Target, glutathione peroxidase: MAIYDYTVKDATGNPVSLEAYRGKVLLIVNTATGCGFTPQYEGLENLYQQFQAKGFEILDFPCNQFGNQAPGSNAEIQEFCQLRYHTTFKTFAKIEVNGENAEPLYQFLKTEKKGIGSAIKWNFTKFVVDRNGNIVKRFASATTPEKIADTITQLL

Starting design, a 73-residue minibinder: DNDEEELFNFLLKALDNFFEQLGLDDEDDKELAIEIARRAAKEFKAKGEKLTAESRDAVAVRVLDEVERRILR

This is the structural model for those sequences.
Amino acid sequence: MAIYDYTVKDATGNPVSLEAYRGKVLLIVNTATGCGFTPQYEGLENLYQQFQAKGFEILDFPCNQFGNQAPGSNAEIQEFCQLRYHTTFKTFAKIEVNGENAEPLYQFLKTEKKGIGSAIKWNFTKFVVDRNGNIVKRFASATTPEKIADTITQLL
Amino acid sequence: DNDEEELFNFLLKALDNFFEQLGLDDEDDKELAIEIARRAAKEFKAKGEKLTAESRDAVAVRVLDEVERRILR
């Protein structure tokens, strides 16, 4: 399977094929609006603004599995991100990233790029995908978006 | 103190969720995970760091990493 064979749901429940992102450098992140790492939303938006025009995209997947820190509907989460953090990158439907019901995309990501073990550990875990669809880096939650900029530059 | 107990209880909830997510139910593994969480909360207090949402979540990340490393292969 290649990453572009996966389909996810946007915040309104409509299918989105990752084929739409072919040829772009991707940052895939699971997030939570109630997390202590939420200041990272600003850093993510700064990366997006800096690199979007050069073929960079951020795919944001809310997830409630860590600390129950992403309550609410997809619409409420999307509104919160836009109003509080002014994000302009795409926020998808809330998913699970660990366990039997984990989103198939995340089962793929975890298999392709392990950190300390395979499981996602917390909110704001990041995966970087090159223009050919290869998962080239995984960053732990505490790694701020600023520290990822060099990796993005090298892949653009 | 209250911050140590608050952090420990947060970590216990995070561990309960993690075990459920991964389908882990071995009682010896649960006891080890609890010991790891208790030690982490004590070490946090000993360092004198302020308990904030960010520091709390950072400790949770380290605890879950250690638990997975020690319990799973």
């Amino acid at each position: 399977m290649a990453i572009y064979d996966y389909t996810v749901k946007d915040a309104t429940g409509n299918p989105v094929s990752l084929e739409a992102y072919r040829g772009k450098v991707l940052l895939i992140v699971n997030t939570a609006t109630g997390c202590g790492f939420t200041p990272q939303y600003e850093g993510l938006e700064n990366l997006y603004q800096q690199f979007q025009a050069k073929g960079f995209e951020i795919l944001d997947f809310p997830c409630n599995q860590f600390g129950n820190q992403a309550p609410g509907s997809n619409a409420e989460i999307q509104e919160f991100c836009q109003l509080r953090y002014h994000t302009t990158f795409k926020t998808f439907a809330k998913i699970e990233v660990n366990g039997e019901n984990a989103e198939p995309l995340y089962q793929f990501l975890k298999t392709e790029k392990k950190g300390i073990g395979s499981a996602i550990k917390w909110n704001f875990t990041k995966f970087v995908v090159d223009r050919n669809g290869n998962i080239v880096k995984r960053f732990a939650s505490a790694t701020t978006p600023e520290k990822i900029a060099d990796t993005i530059t090298q892949l653009l | 103190d209250n911050d140590e107990e608050e952090l420990f209880n947060f970590l216990l909830k995070a561990l309960d969720n993690f075990f459920e997510q991964l389908g882990l139910d071995d009682e010896d593994d649960k006891e080890l995970a609890i010991e790891i969480a208790r030690r982490a909360a004590k070490e946090f207090k000993a360092k004198g760091e302020k308990l904030t949402a960010e520091s709390r979540d950072a400790v949770a990340v380290r605890v879950l990493d250690e638990v997975e490393r020690r319990i799973l292969r």

The site is made mostly of target loops, around Gly36, Gln65 to Gln69, Asn98 and Ile116 to Trp122, with Phe37 on a helix. The binder meets it with helix 1 and helix 3. All structures and binding outcomes here are computational predictions, and none has been measured. Each step mutates the current lead, the best design so far.

What do p.Ala53Ser and p.Arg56His do in helix 3, where both original residues graze target Gly36 and the arginine also brushes Gln69? The variant is expected to be a weaker binder than the start. His56 has no steady contact, and binder Val61 leaves target Phe37, although binder Asp57 gains a hydrogen bond to Trp122. Either mutation could be responsible.

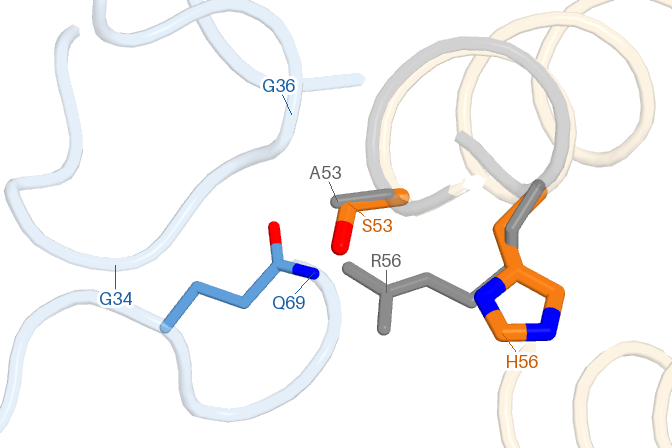
p.Ala53Ser and p.Arg56His near target Gly34, Gly36 and Gln69, with old side chains gray, new ones orange and target residues blue. Dashes in these pictures mark polar contacts in a single prediction; a bond that most other predictions lack is treated as absent in the text.

Binder Phe18, in helix 1, rests against target Ala119 and Lys121, while binder Asp57 touches Phe37 and Trp122 and hydrogen-bonds to Gln69 and the Gly36 backbone. What follows from p.Phe18Asp with p.Asp57Ala? A much weaker binder is expected, with no reliable placement on the target. Losing both a nonpolar ring and a hydrogen-bond acceptor is the likely cause.

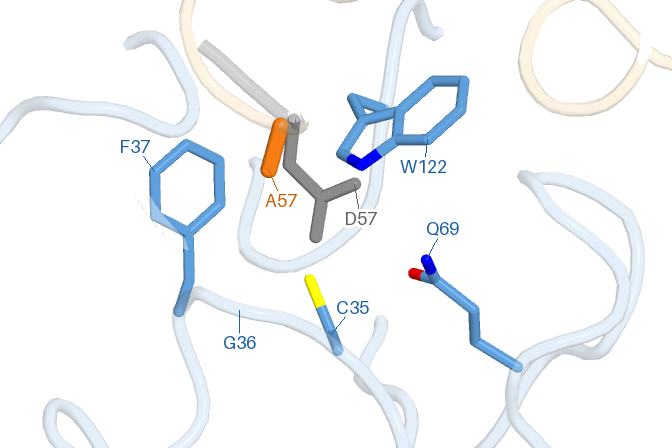
p.Asp57Ala, overlaid on the earlier pose, near target Gly36, Phe37, Gln69 and Trp122.

How does p.Asp57Glu, which lengthens that acidic side chain, fare with p.Ala60Ile, at a helix 3 contact with target Trp122? This design is expected to be a weaker binder. Glu57 keeps the hydrogen bonds and adds one to Trp122, which Ile60 still touches, but binder Val61 loses Phe37. The larger side chains may shift the helix.

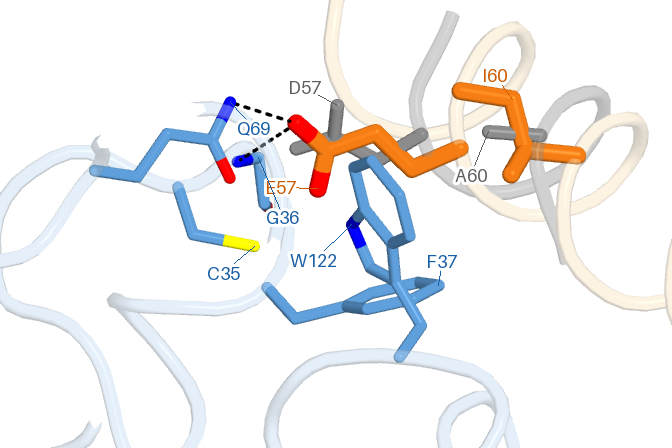
p.Asp57Glu and p.Ala60Ile with target Cys35, Gly36, Phe37, Gln69 and Trp122.

What if p.Phe18Trp enlarges the ring on target Ala119 and Lys121, while p.Ala58Trp replaces a helix 3 residue that skims Phe37? The prediction is a weaker binder. Trp58 reaches Phe37 and Ala142, but Trp18 trades its packing for a hydrogen bond to the target's Ile120 backbone. Binder Leu64 loses Lys121 and binder Glu68 its bond to Ala119, suggesting that the added bulk disturbs the fit.

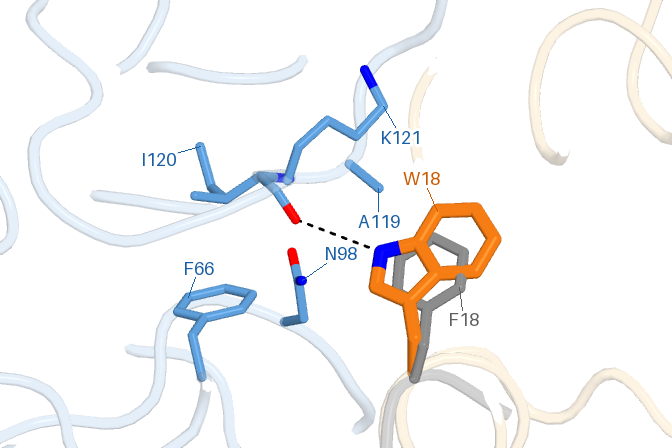
p.Phe18Trp near target Ala119, Ile120 and Lys121.

Can p.Phe18Ile alone, a branched nonpolar side chain for the ring, serve at target Ala119 and Lys121? It is expected to give a weaker binder. Ile18 only grazes Phe66, Asn98 and Ile120, though binder Asp57 picks up Cys35. Shape and reach seem to matter here as well as hydrophobicity.

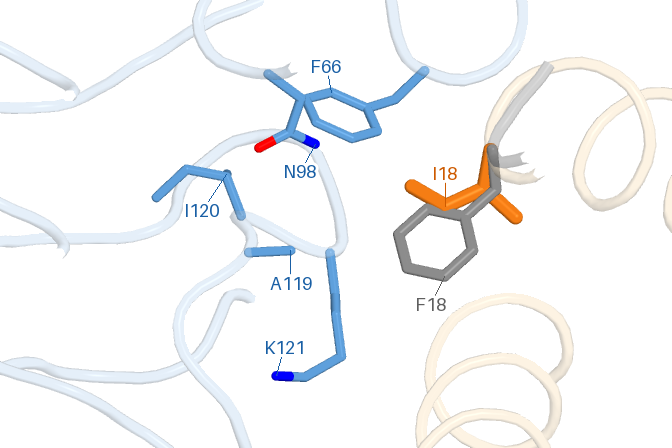
p.Phe18Ile with target Phe66, Asn98, Ala119, Ile120 and Lys121.

What comes of p.Asp57Asn, neutralizing the partner of target Gly36 and Gln69, together with p.Ala58Gln at the edge of Phe37? A far weaker binder is expected, and its position on the target is uncertain. An amide may be a poor substitute for the carboxylate as an acceptor, though Gln58 could contribute.

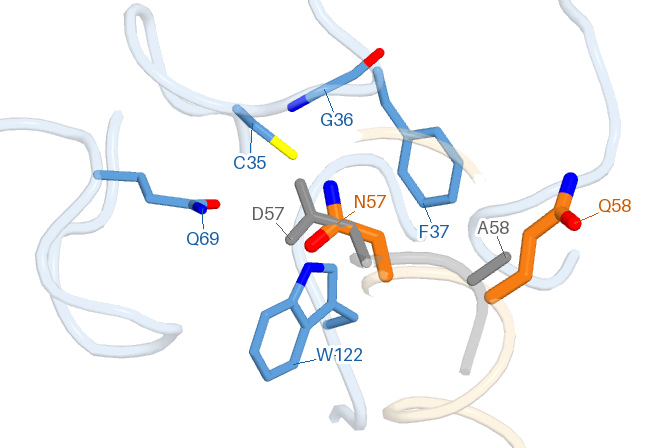
p.Asp57Asn and p.Ala58Gln near target Gly36, Phe37, Gln69 and Trp122.

Binder Glu68, in helix 3, touches target Gly117, forms a salt bridge with Lys121 and hydrogen-bonds to the Ala119 backbone. What happens when p.Glu68Asp shortens it and p.Asp57Arg reverses the charge facing Gly36 and Gln69? The result is expected to be a much weaker binder, with no dependable arrangement. Arginine's side chain cannot accept hydrogen bonds as aspartate's does, a plausible cause that this pair does not isolate.

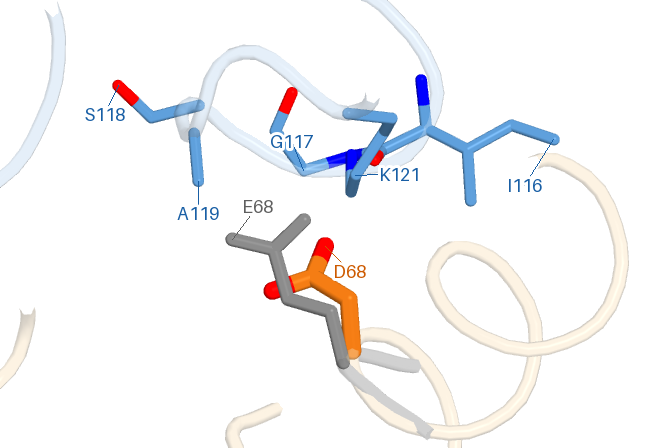
p.Glu68Asp, overlaid on the earlier pose, beside target Ile116 to Lys121.

And p.Asp57Phe, a ring at that same polar contact, with p.Leu64Thr, where helix 3 leans on target Lys121 and Trp122? This pair is expected to make a far weaker binder, and no trustworthy complex emerges. Phenylalanine cannot supply the aspartate's hydrogen bonds, and threonine probably covers less nonpolar surface than leucine.

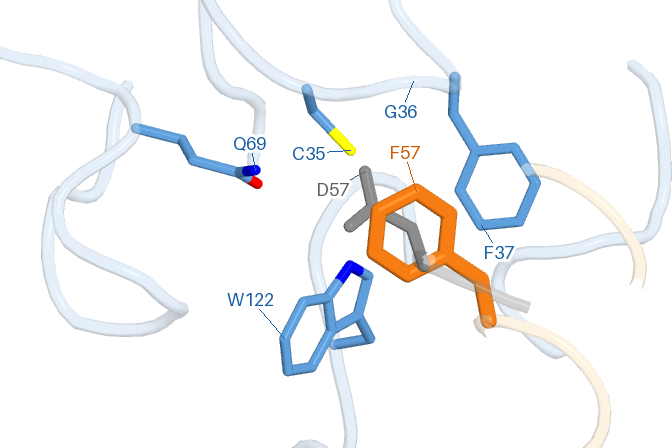
p.Asp57Phe with target Cys35, Gly36, Phe37, Gln69 and Trp122.

Binder Ala14 in helix 1 and Val61 in helix 3 both touch target Trp122, and the valine also meets Phe37. What is the effect of p.Ala14Arg with p.Val61Trp? A much weaker binder is predicted. The design cannot be placed with confidence, perhaps because the space around Trp122 is too tight for one or both large residues.

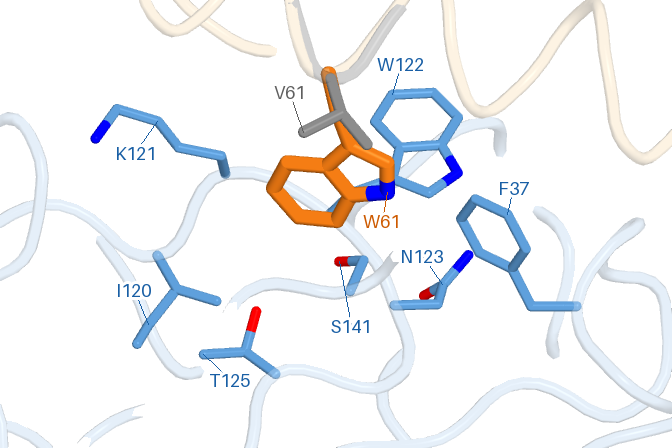
p.Val61Trp, overlaid on the earlier pose, near target Phe37, Lys121, Trp122 and Ser141.

What does p.Phe18Gly do by removing the side chain that lies on target Ala119 and Lys121? It is expected to leave a far weaker binder. Gly18 makes no lasting contact, and binder Leu22 also loses Ala119. Missing packing probably explains this, and glycine may loosen helix 1 as well.

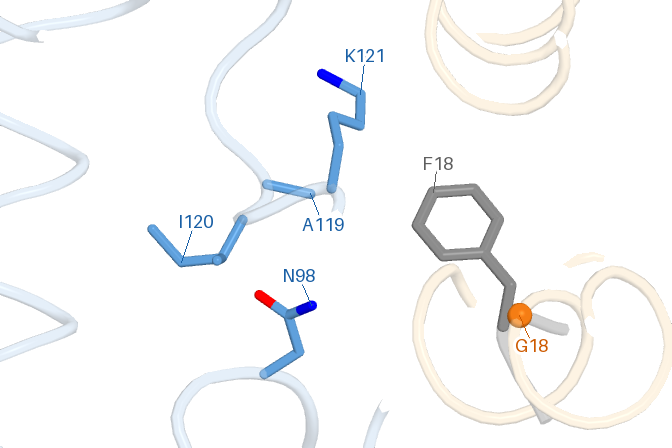
p.Phe18Gly beside target Asn98, Ala119, Ile120 and Lys121.

Does p.Ala53Phe change anything, given that the alanine only brushes target Gly36? The variant is expected to be a weaker binder, so the starting design is still the current lead. The ring gains no real contact, while binder Val61 loses Phe37, which hints at a small displacement of helix 3.

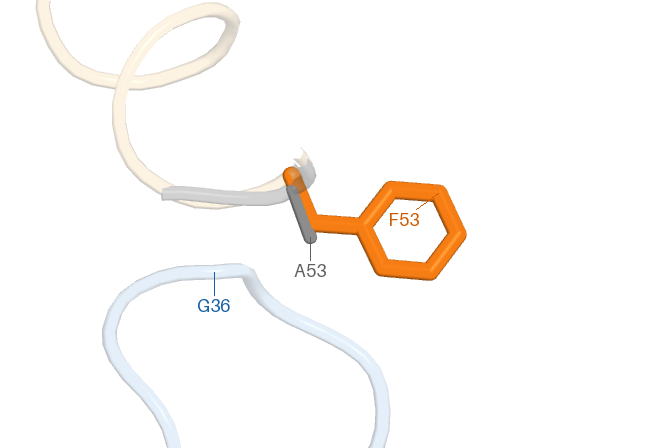
p.Ala53Phe beside target Gly36.

Binder Lys13 in helix 1 has no steady target contact, and Glu54 in helix 3 lies against Gly36 and Phe37. How do p.Lys13Phe and p.Glu54Tyr fare? Together they are expected to give a stronger binder, which becomes the current lead. Phe13 settles on target Gly67 and Tyr54 on Phe37. Rings plausibly suit both an exposed glycine backbone and an aromatic neighbour, but the credit cannot be divided.

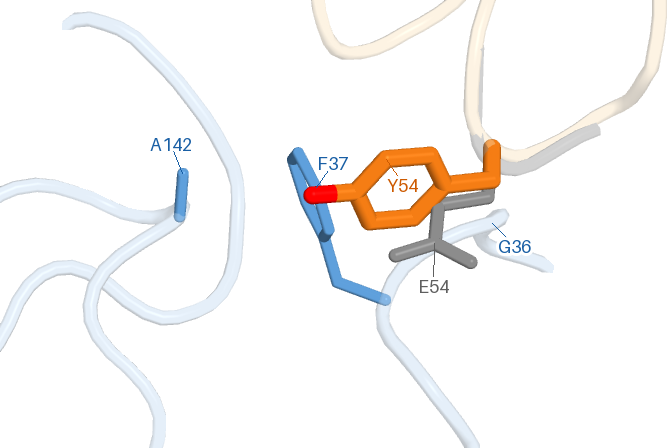
p.Glu54Tyr with target Gly36, Phe37 and Ala142.

What about p.Asn17Gln, lengthening a helix 1 amide that just skims target Gln65 and Asn68? A stronger binder is expected, and the mutation joins the current lead. Gln17 hydrogen-bonds to Asn68 and the Gly67 backbone. The extra methylene probably brings the amide within reach of that loop.

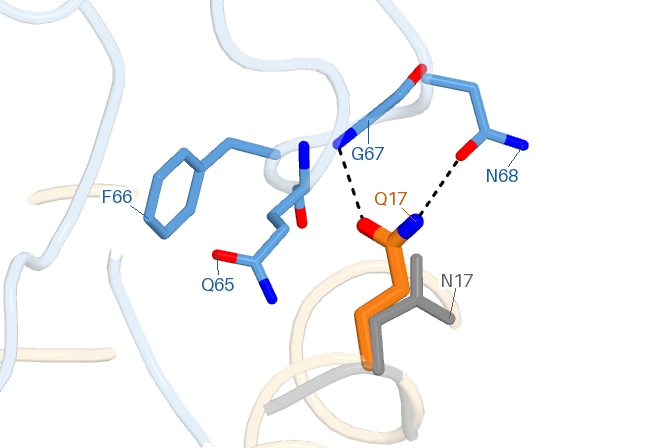
p.Asn17Gln near target Gln65, Phe66, Gly67 and Asn68.

What results from p.Phe10Lys, at a helix 1 contact with target Trp122, plus p.Val61Ile, against Phe37 and Trp122? This is expected to be a weaker binder than the current lead. Ile61 keeps its partners, but Lys10 holds none, and binder Asp57 loses a contact with Cys35. Removing the ring from Trp122 is the likelier cause, though it is not tested alone.

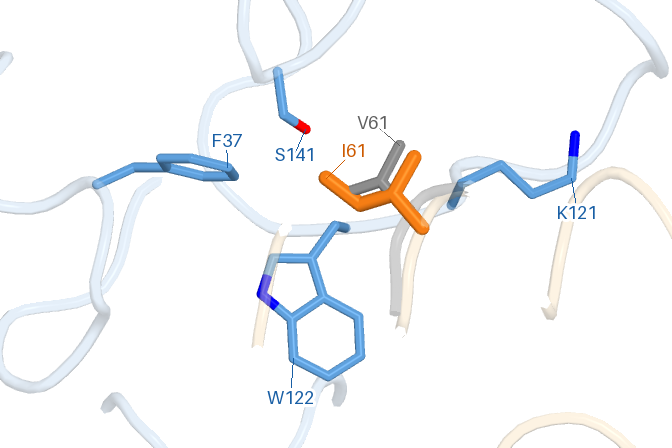
p.Val61Ile with target Phe37, Lys121, Trp122 and Ser141.

How does helix 3 take p.Ala53Pro, at its glancing contact with target Gly36? Predicted binding is about the same, and the current lead is retained. Pro53 grazes Gly36 just as alanine does. Proline often disrupts helices, but may be tolerated if it sits near the beginning of this one.

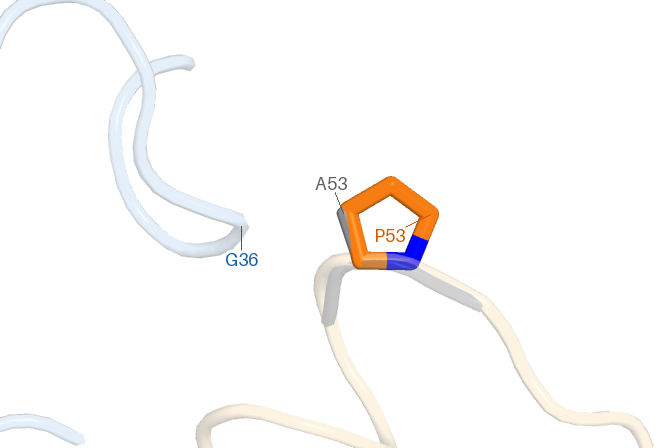
p.Ala53Pro beside target Gly36.

What if p.Leu64Trp enlarges the binder residue resting on target Lys121 and Trp122? The expectation is a weaker binder. Trp64 keeps those neighbours and adds Phe66, but target Ala119 loses both its packing with binder Phe18 and its hydrogen bond to Glu68. The indole seems to gain its contact by crowding out others.

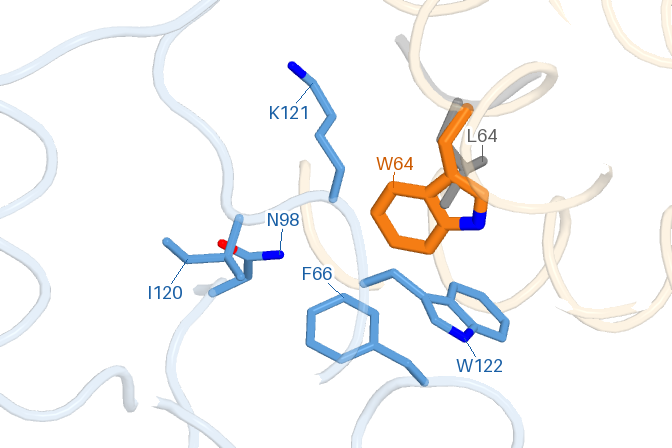
p.Leu64Trp near target Phe66, Lys121 and Trp122.

What does p.Ser55Ile, at a helix 3 position without steady contact, do alongside p.Glu68Asp, which shortens the partner of target Gly117, Ala119 and Lys121? The design is expected to be a stronger binder, and both mutations are kept. Asp68 retains only its packing and salt bridge with Lys121, Ile55 stays off the target, and binder Ala58 now rests on Phe37. The contacts do not clearly explain the gain. Still, the result suggests that Arg57 was the main problem when Asp68 appeared earlier.

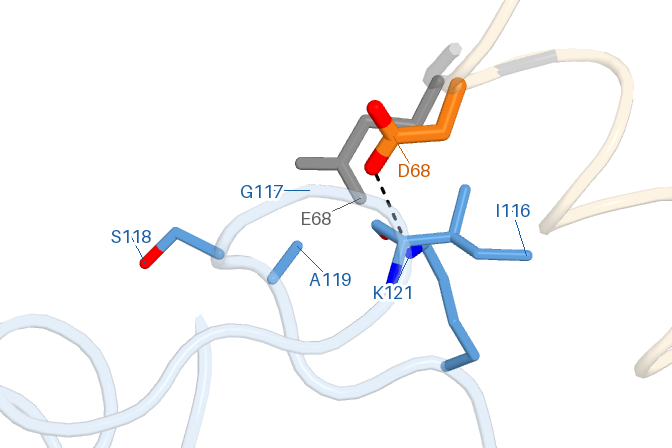
p.Glu68Asp beside target Ile116, Gly117, Ser118, Ala119 and Lys121.

The best design overall carries p.Lys13Phe, p.Asn17Gln, p.Glu54Tyr, p.Ser55Ile and p.Glu68Asp, and is expected to be a much stronger binder than the start: DNDEEELFNFLLFALDQFFEQLGLDDEDDKELAIEIARRAAKEFKAKGEKLTAYIRDAVAVRVLDEVDRRILR

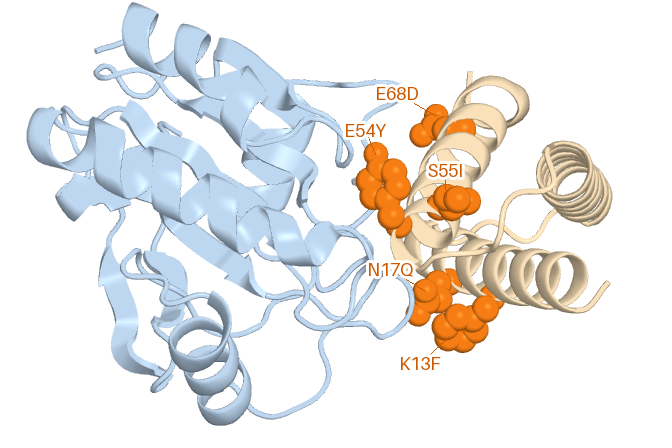
The final complex, with the target pale blue, the binder pale orange and side chains that differ from the start as orange spheres.

For this target, the predictions favor a snug nonpolar cradle for Trp122, built from binder Phe10, Ala14, Ala60, Val61 and Leu64, with Phe18 against target Ala119 and Lys121. They favor Asp57 hydrogen-bonding to target Gly36 and Gln69: every replacement fares worse, although each comes with a second mutation. Gln17 and Gln21 supply amides for the loop from target Gln65 to Asn68, and acidic residues at binder positions 65 and 68 pair with Lys121. Aromatic residues at 13 and 54, facing target Gly67 and Phe37, are favored as a pair, as is Ile55 with Asp68.

The predictions argue against replacing binder Phe18 or Asp57, adding bulk around target Trp122, or placing a large ring at binder position 53. They favor new contacts that leave the central packing on target Phe37, Ala119 and Trp122 intact.